Biochemist: A tryptophan on a target helix meets both helices of this 65-residue minibinder. The target is a Streptomyces helix-turn-helix transcriptional regulator: MTRRRQDPNVCGVTAAIAVIDGKWKTLLLWLLESGPHRPAELRRRAPGLSEKVLTQALREMESDGLVHREVYDVLPLKTVYSLTDFGRELADALAPLADWGHRRLERLTETQPRLERLTETQPRLERLTETPSAS

The starting binder is: SIEAMEAELERMLEEFIRKYVHLQNNLAPKLSREEWLDEMFKLLYMYKQVRDRKAELEAARAAAA

Predicted starting complex, target first:
Amino acid sequence: MTRRRQDPNVCGVTAAIAVIDGKWKTLLLWLLESGPHRPAELRRRAPGLSEKVLTQALREMESDGLVHREVYDVLPLKTVYSLTDFGRELADALAPLADWGHRRLERLTETQPRLERLTETQPRLERLTETPSAS
Amino acid sequence: SIEAMEAELERMLEEFIRKYVHLQNNLAPKLSREEWLDEMFKLLYMYKQVRDRKAELEAARAAAA
Repeated sequence: MTRRRQDPNVCGVTAAIAVIDGKWKTLLLWLLESGPHRPAELRRRAPGLSEKVLTQALREMESDGLVHREVYDVLPLKTVYSLTDFGRELADALAPLADWGHRRLERLTETQPRLERLTETQPRLERLTETPSAS
Repeated sequence: SIEAMEAELERMLEEFIRKYVHLQNNLAPKLSREEWLDEMFKLLYMYKQVRDRKAELEAARAAAA
């Protein structure tokens, strides 16, 4: 399920969060940070990313204004993706956000000491706060 | 040295990509949404470290030029 900017109740923050929540999108954003890429180049750098999944992700990112698709009118036709200014702003924002989130996790451990993470035999459910960093 | 920094940056980037690919291909089907997001934030932190190291390398190259 994807949220679109055209929904009357969707704000830009929700669209930005969808990038983090979307499969492969964060990797695509950061690969494109290094410059324009053709779809085949993106797939080579991300083994297991199928053409179908890549196409869907890029269309969603284009719809969200994060990437620009350029079709060069040469033979054979060549499609290249690049970040828009908005996409680059989001990519720039993800690094300090990750740093802040890492620090917040440390603070939650101090103020709510391991509510779920201290419950040793938490089921293998996703609500285990046990740090699976060992995995 | 500049060469040592380049090698380290390349290793860091390769590790980031490998972990991201592993998450998407092998772990994501087994993770809850919350667990997946937690793993994604760890990867975001790794990439920030890669970006920081790249900036350090670029500065060192400029100083040596």

What surrounds that tryptophan?

Structural biologist: It is target W30, contacted by binder F16, L44 and Y47. Nearby, binder R51 forms salt bridges with target E33 and D92. All structures and outcomes here are computed rather than measured, so experiments might disagree.

Biochemist: Each step changes the baseline, the best binder so far. Is Q24F with R51F favourable for binding?

Structural biologist: No, it is predicted to be strongly unfavourable. Originally, Q24 lies against target K23 and W24, and R51 pairs with target acids. The variant cannot be placed reliably. Losing the charge may matter, but neither change is isolated.

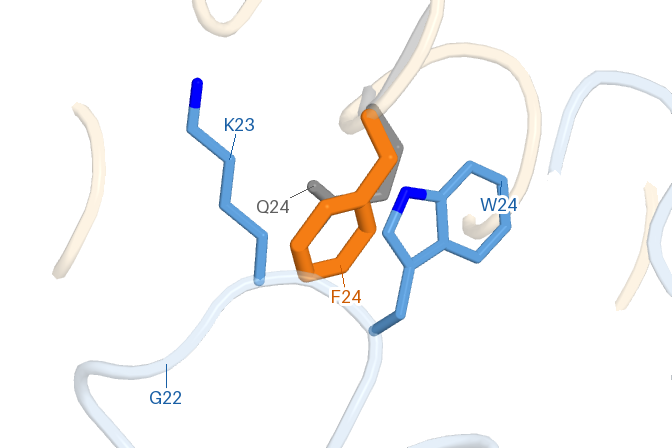
Q24F is overlaid on the earlier pose, with the old side chain gray, the new orange, and target G22, K23 and W24 blue. Here and below, any dashes link polar atoms that lie close in one sampled model; a bond that most other predictions lack is treated as absent in the text.

Biochemist: Assume I17D is introduced. Is binding predicted to drop?

Structural biologist: No, it is predicted to stay level. Isoleucine only grazes target R45, whereas aspartate forms a salt bridge with it, perhaps offset by the cost of shedding water.

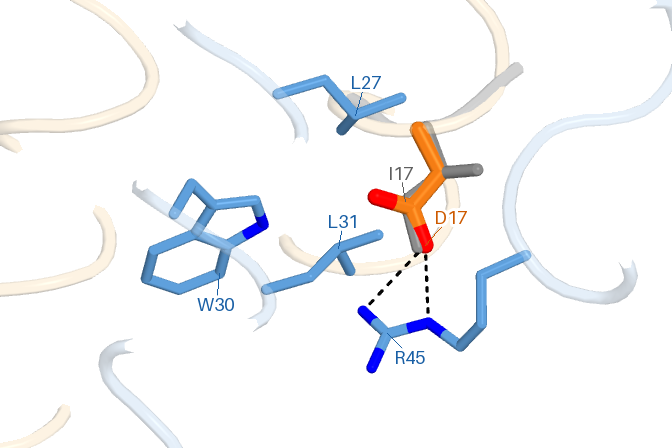
I17D is shown with target L27, W30, L31 and R45.

Biochemist: True or false: Y20I alters binding very little.

Structural biologist: True, as modelled. Tyrosine contacts target W24, T26 and L27 and hydrogen-bonds to the backbone there. Isoleucine keeps only L27, and the binder shifts, possibly compensating.

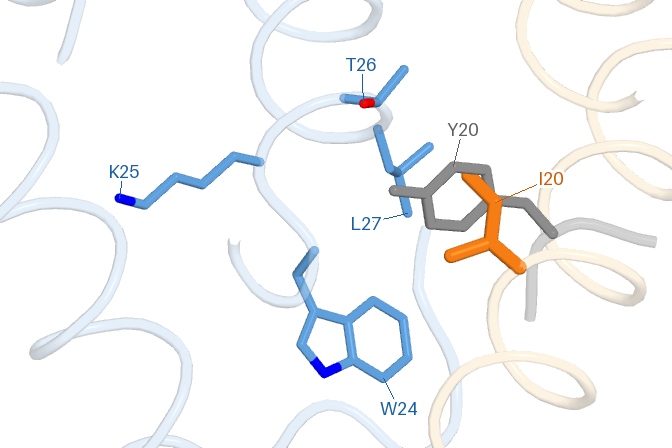
Y20I is shown with target W24, T26 and L27.

Biochemist: How would you describe the impact of N25D with Y47F?

Structural biologist: Negligible, the prediction suggests. Position 25 keeps target W24 but loses its hydrogen bond to the target P47 backbone. Position 47 stays on target W30, joined by binder L13 and V50 as the pose moves.

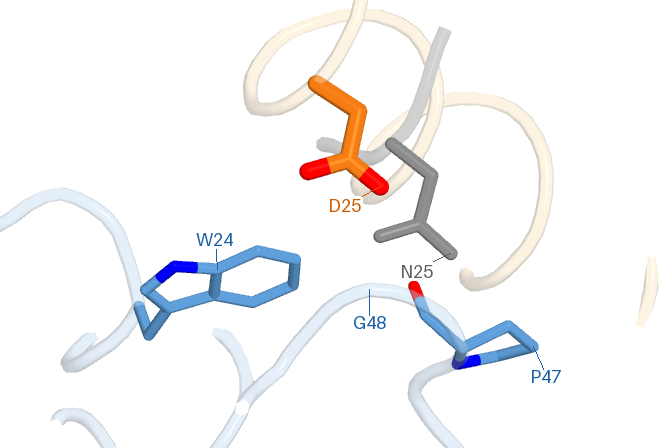
N25D is shown with target W24, P47 and G48.

Biochemist: Is S32Y a favourable change?

Structural biologist: No, predicted binding is far worse. This loop serine has no lasting target contact, and the variant has no dependable pose, so contacts don't explain it. A bulky ring might disturb the turn between the binder's helices.

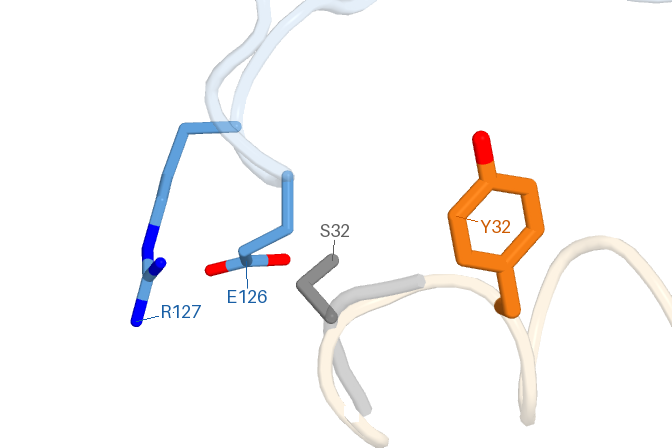
S32Y is overlaid on the earlier pose, with target E126 and R127.

Biochemist: Suppose Q24Y is introduced. Does predicted binding drop?

Structural biologist: No, it stays level. Tyrosine preserves the contacts with target K23 and W24 and adds a hydrogen bond to the G22 backbone. Tolerance of a ring here casts suspicion on R51F in the earlier pair, without proving it responsible.

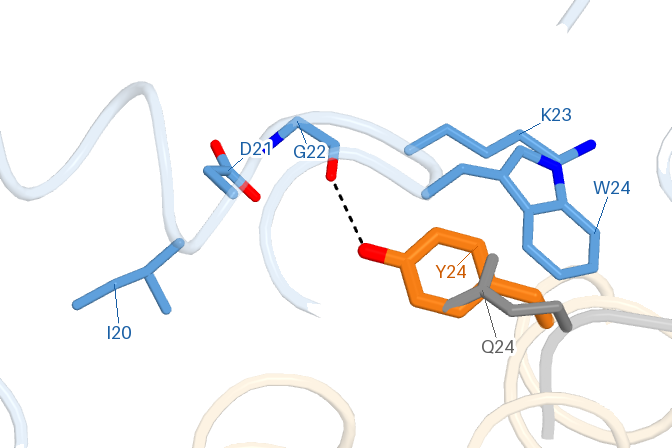
Q24Y is shown with target G22, K23 and W24.

Biochemist: True or false: Y20T makes little difference against the baseline.

Structural biologist: True, by prediction. Of tyrosine's target partners, the small threonine retains just L27. The binder shifts and its N25 loses contact, but its L13 and I17 reach target W30 and L27 respectively, which may balance the losses.

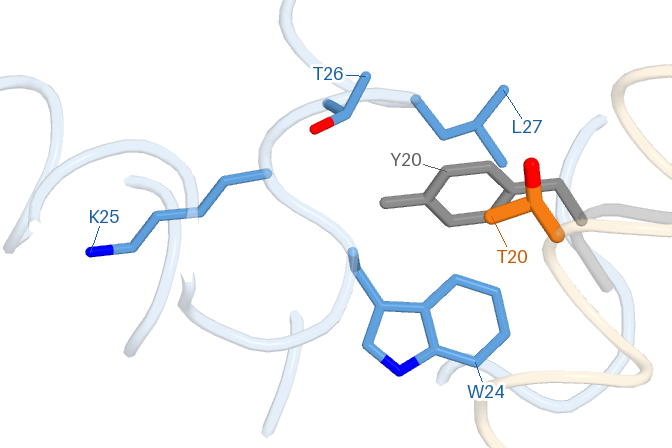
Y20T is shown with target W24, T26 and L27.

Biochemist: What impact do E35F and K48R have together?

Structural biologist: A negative one is expected. Beforehand, E35 merely brushes target L125, while K48 rests against target A95 and D99. The variant's placement is uncertain, and neither change can be blamed alone. The start remains the baseline.

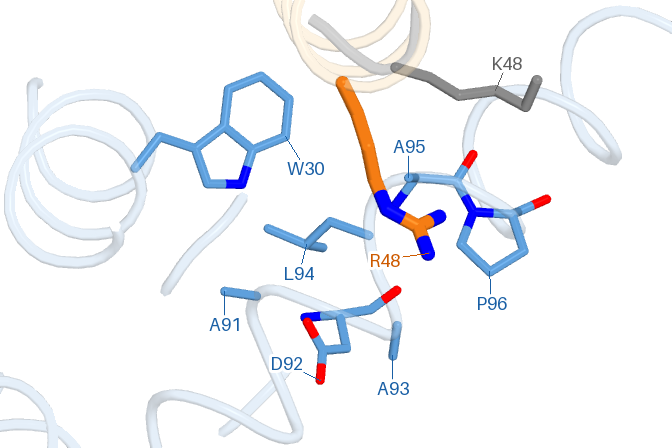
K48R is overlaid on the earlier pose, with target W30, D92 and A95.

Biochemist: Would V50Y be favourable?

Structural biologist: Yes, predicted binding is far better, and this becomes the baseline. Neither residue at this second-helix position holds a steady target contact, although binder Y47 gains a hydrogen bond to the target W30 backbone. The effect may be indirect, with the larger ring settling its neighbours.

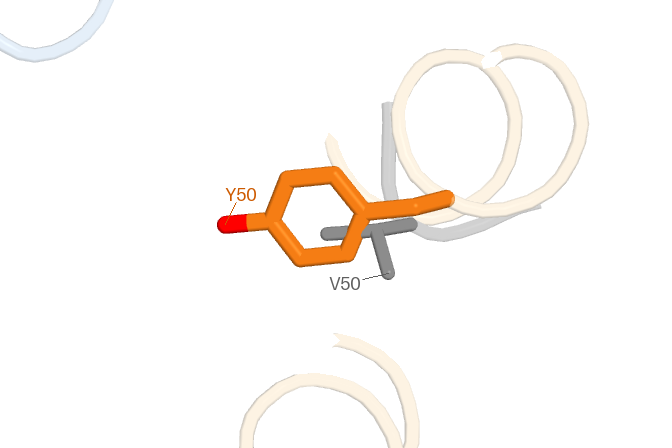
V50Y is shown with no target residue close enough to draw.

Biochemist: Assume F16I and I17W come in together. Is binding predicted to drop?

Structural biologist: No, it is predicted to rise, and both carry forward. On the first helix, position 16 keeps target W30 but loses L27. Position 17, already against target L31 and R45, adds L27 and W30 with its broad ring. Binder Y47 loses that backbone bond, and binder V21 leaves target A46. This step alone cannot apportion the credit.

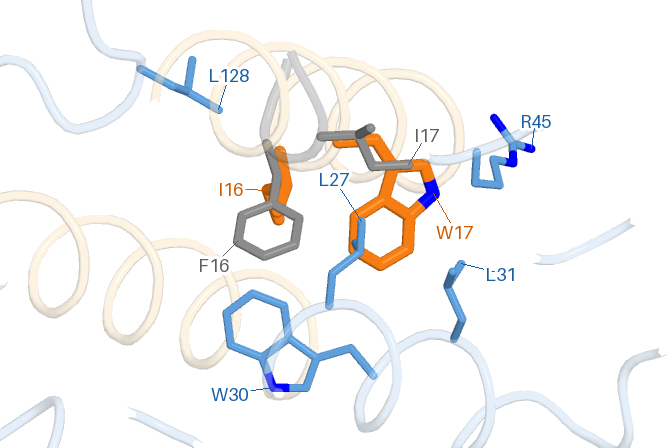
F16I and I17W are shown with target L27, W30, L31 and R45.

Biochemist: True or false: E39Y leaves binding much the same.

Structural biologist: True, as computed. Neither side chain engages the target steadily from this second-helix position, and new contacts elsewhere bring no evident benefit.

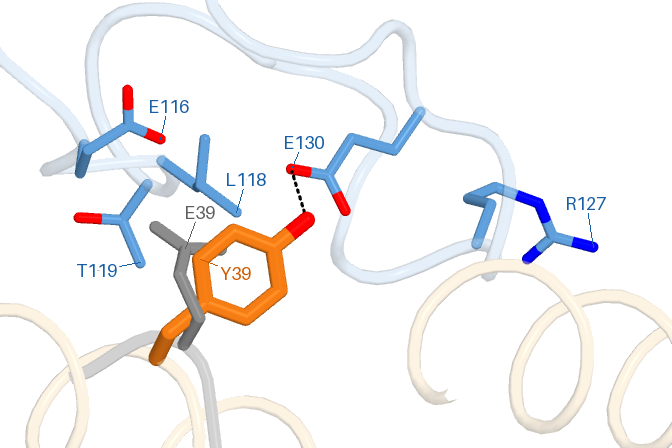
E39Y is shown with target E116, L118 and R127.

Biochemist: How would you describe the impact of W17I?

Structural biologist: Positive, in the prediction, making a new baseline. Isoleucine gives up target L27 and W30 but keeps L31 and R45, while binder V21 regains target A46. Tryptophan may have crowded this patch. The reversal also leaves F16I as the only difference from the V50Y design, so it earns the credit for the gain over that design.

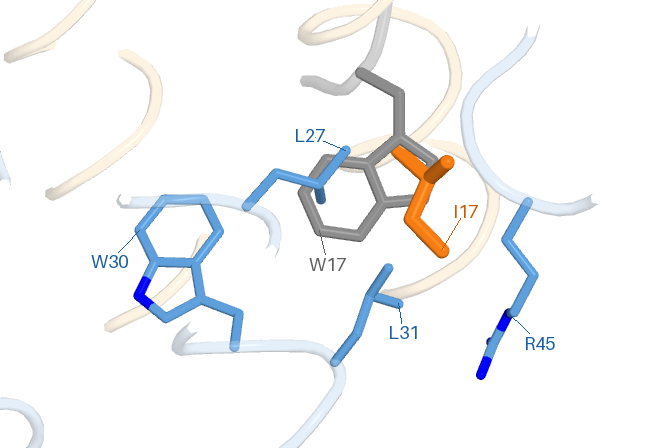
W17I is shown with target L27, W30, L31 and R45.

Biochemist: Is E14D favourable?

Structural biologist: It is predicted to be neutral. The shorter acid loses the salt bridge to target R45, suggesting that this pairing contributes little.

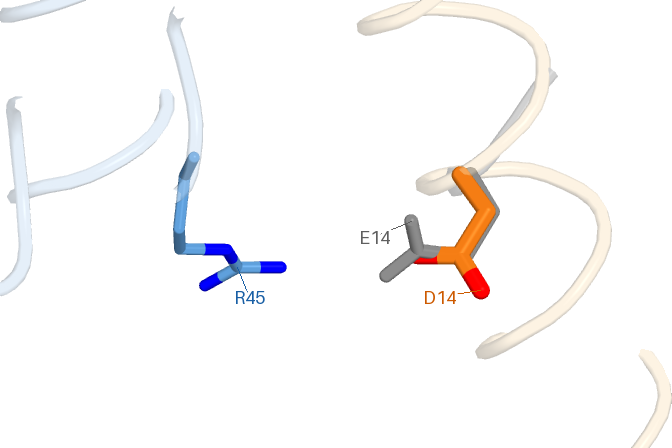
E14D is shown with target R45.

Biochemist: Suppose Y47M is introduced. Does predicted binding fall?

Structural biologist: No, it holds level. Tyrosine lies on target W30 and hydrogen-bonds to E33. In a shifted pose, flexible methionine keeps W30 and reaches target T26 and L27, perhaps trading a polar bond for nonpolar contact.

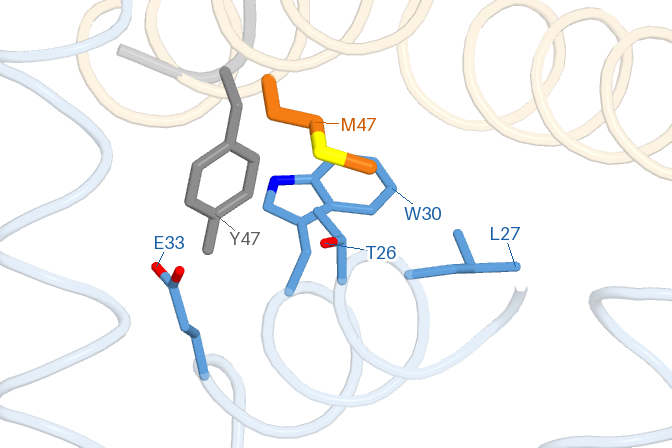
Y47M is shown with target T26, L27, W30 and E33.

Biochemist: True or false: K30Y with R51Y alters binding very little.

Structural biologist: False; modelled binding deteriorates. Binder position 30 has no stable target contact either way. At 51, salt bridges to target E33 and D92 and a bond to the A91 backbone give way to a hydrogen bond with D92. Lost charge pairing is the likelier cause, though it isn't isolated.

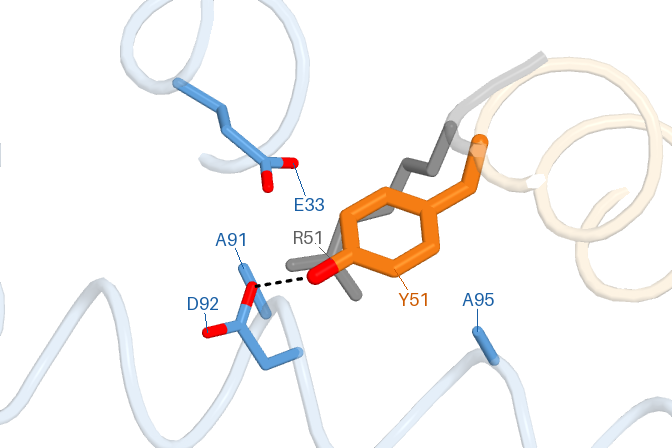
R51Y is shown with target E33, A91, D92 and A95.

Biochemist: What is the impact of Y47R?

Structural biologist: Negative, according to the prediction. Arginine keeps target W30 and replaces the hydrogen bond to E33 with a salt bridge, while binder I17 loses target L31. Since methionine is tolerated, as is phenylalanine in a pair, this spot probably prefers uncharged bulk.

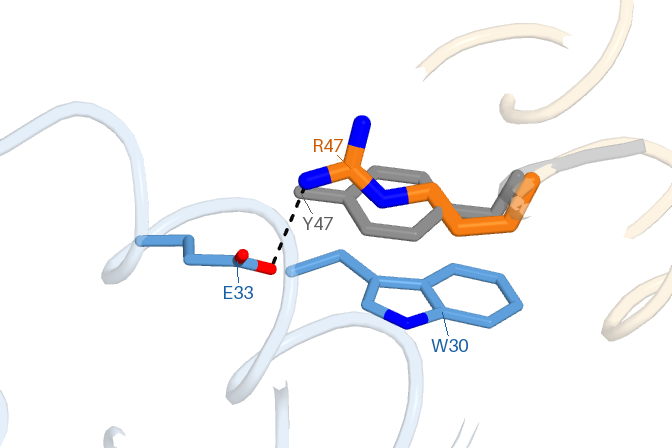
Y47R is shown with target W30 and E33.

Biochemist: Is Y20H a favourable change?

Structural biologist: No, it is predicted to be unfavourable. Tyrosine spans target W24, T26, L27 and W30 and bonds to the K23 and L27 backbone; histidine only touches L27. Isoleucine and threonine shed contacts harmlessly on the earlier baseline, so histidine's polar ring or the different background may matter.

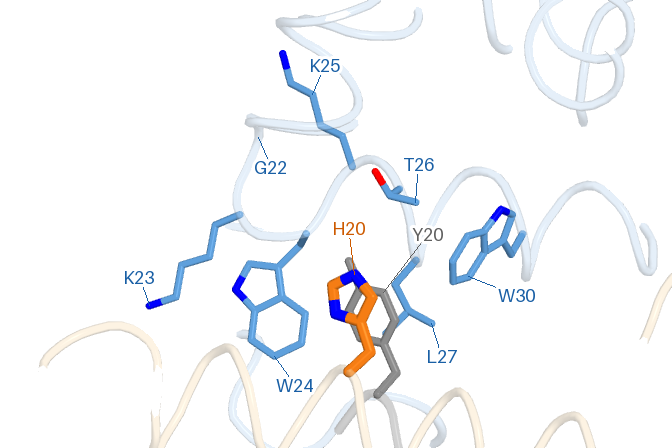
Y20H is shown with target K23, W24, T26, L27 and W30.

Biochemist: Which design ranks best overall?

Structural biologist: The one carrying F16I and V50Y, predicted to bind far better than the start: SIEAMEAELERMLEEIIRKYVHLQNNLAPKLSREEWLDEMFKLLYMYKQYRDRKAELEAARAAAA

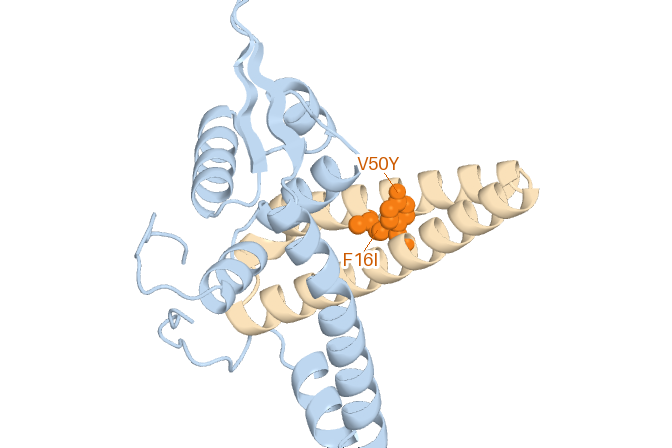
The final complex shows the target in pale blue and the binder in pale orange, with F16I and V50Y as orange spheres.

Biochemist: So what does this target want from a binder?

Structural biologist: The predictions favour nonpolar side chains around target W30, supplied by binder I16, Y20, L43, L44 and Y47, with I17 against target L31 and R45. Isoleucine is preferred over phenylalanine at 16 and tryptophan at 17, and tyrosine at 50 seems to help indirectly. Binder Q24 and N25 hydrogen-bond to the target's backbone, though both tolerate some substitution.

Positive side chains meet the target's acids: binder R51 pairs with E33 and D92, K48 with D99, and R33, never varied, with D21. The predictions argue against arginine at binder position 47, histidine at 20 and tyrosine at loop position 32. Less certainly, because those changes come in pairs, they also disfavour an aromatic ring in place of R51.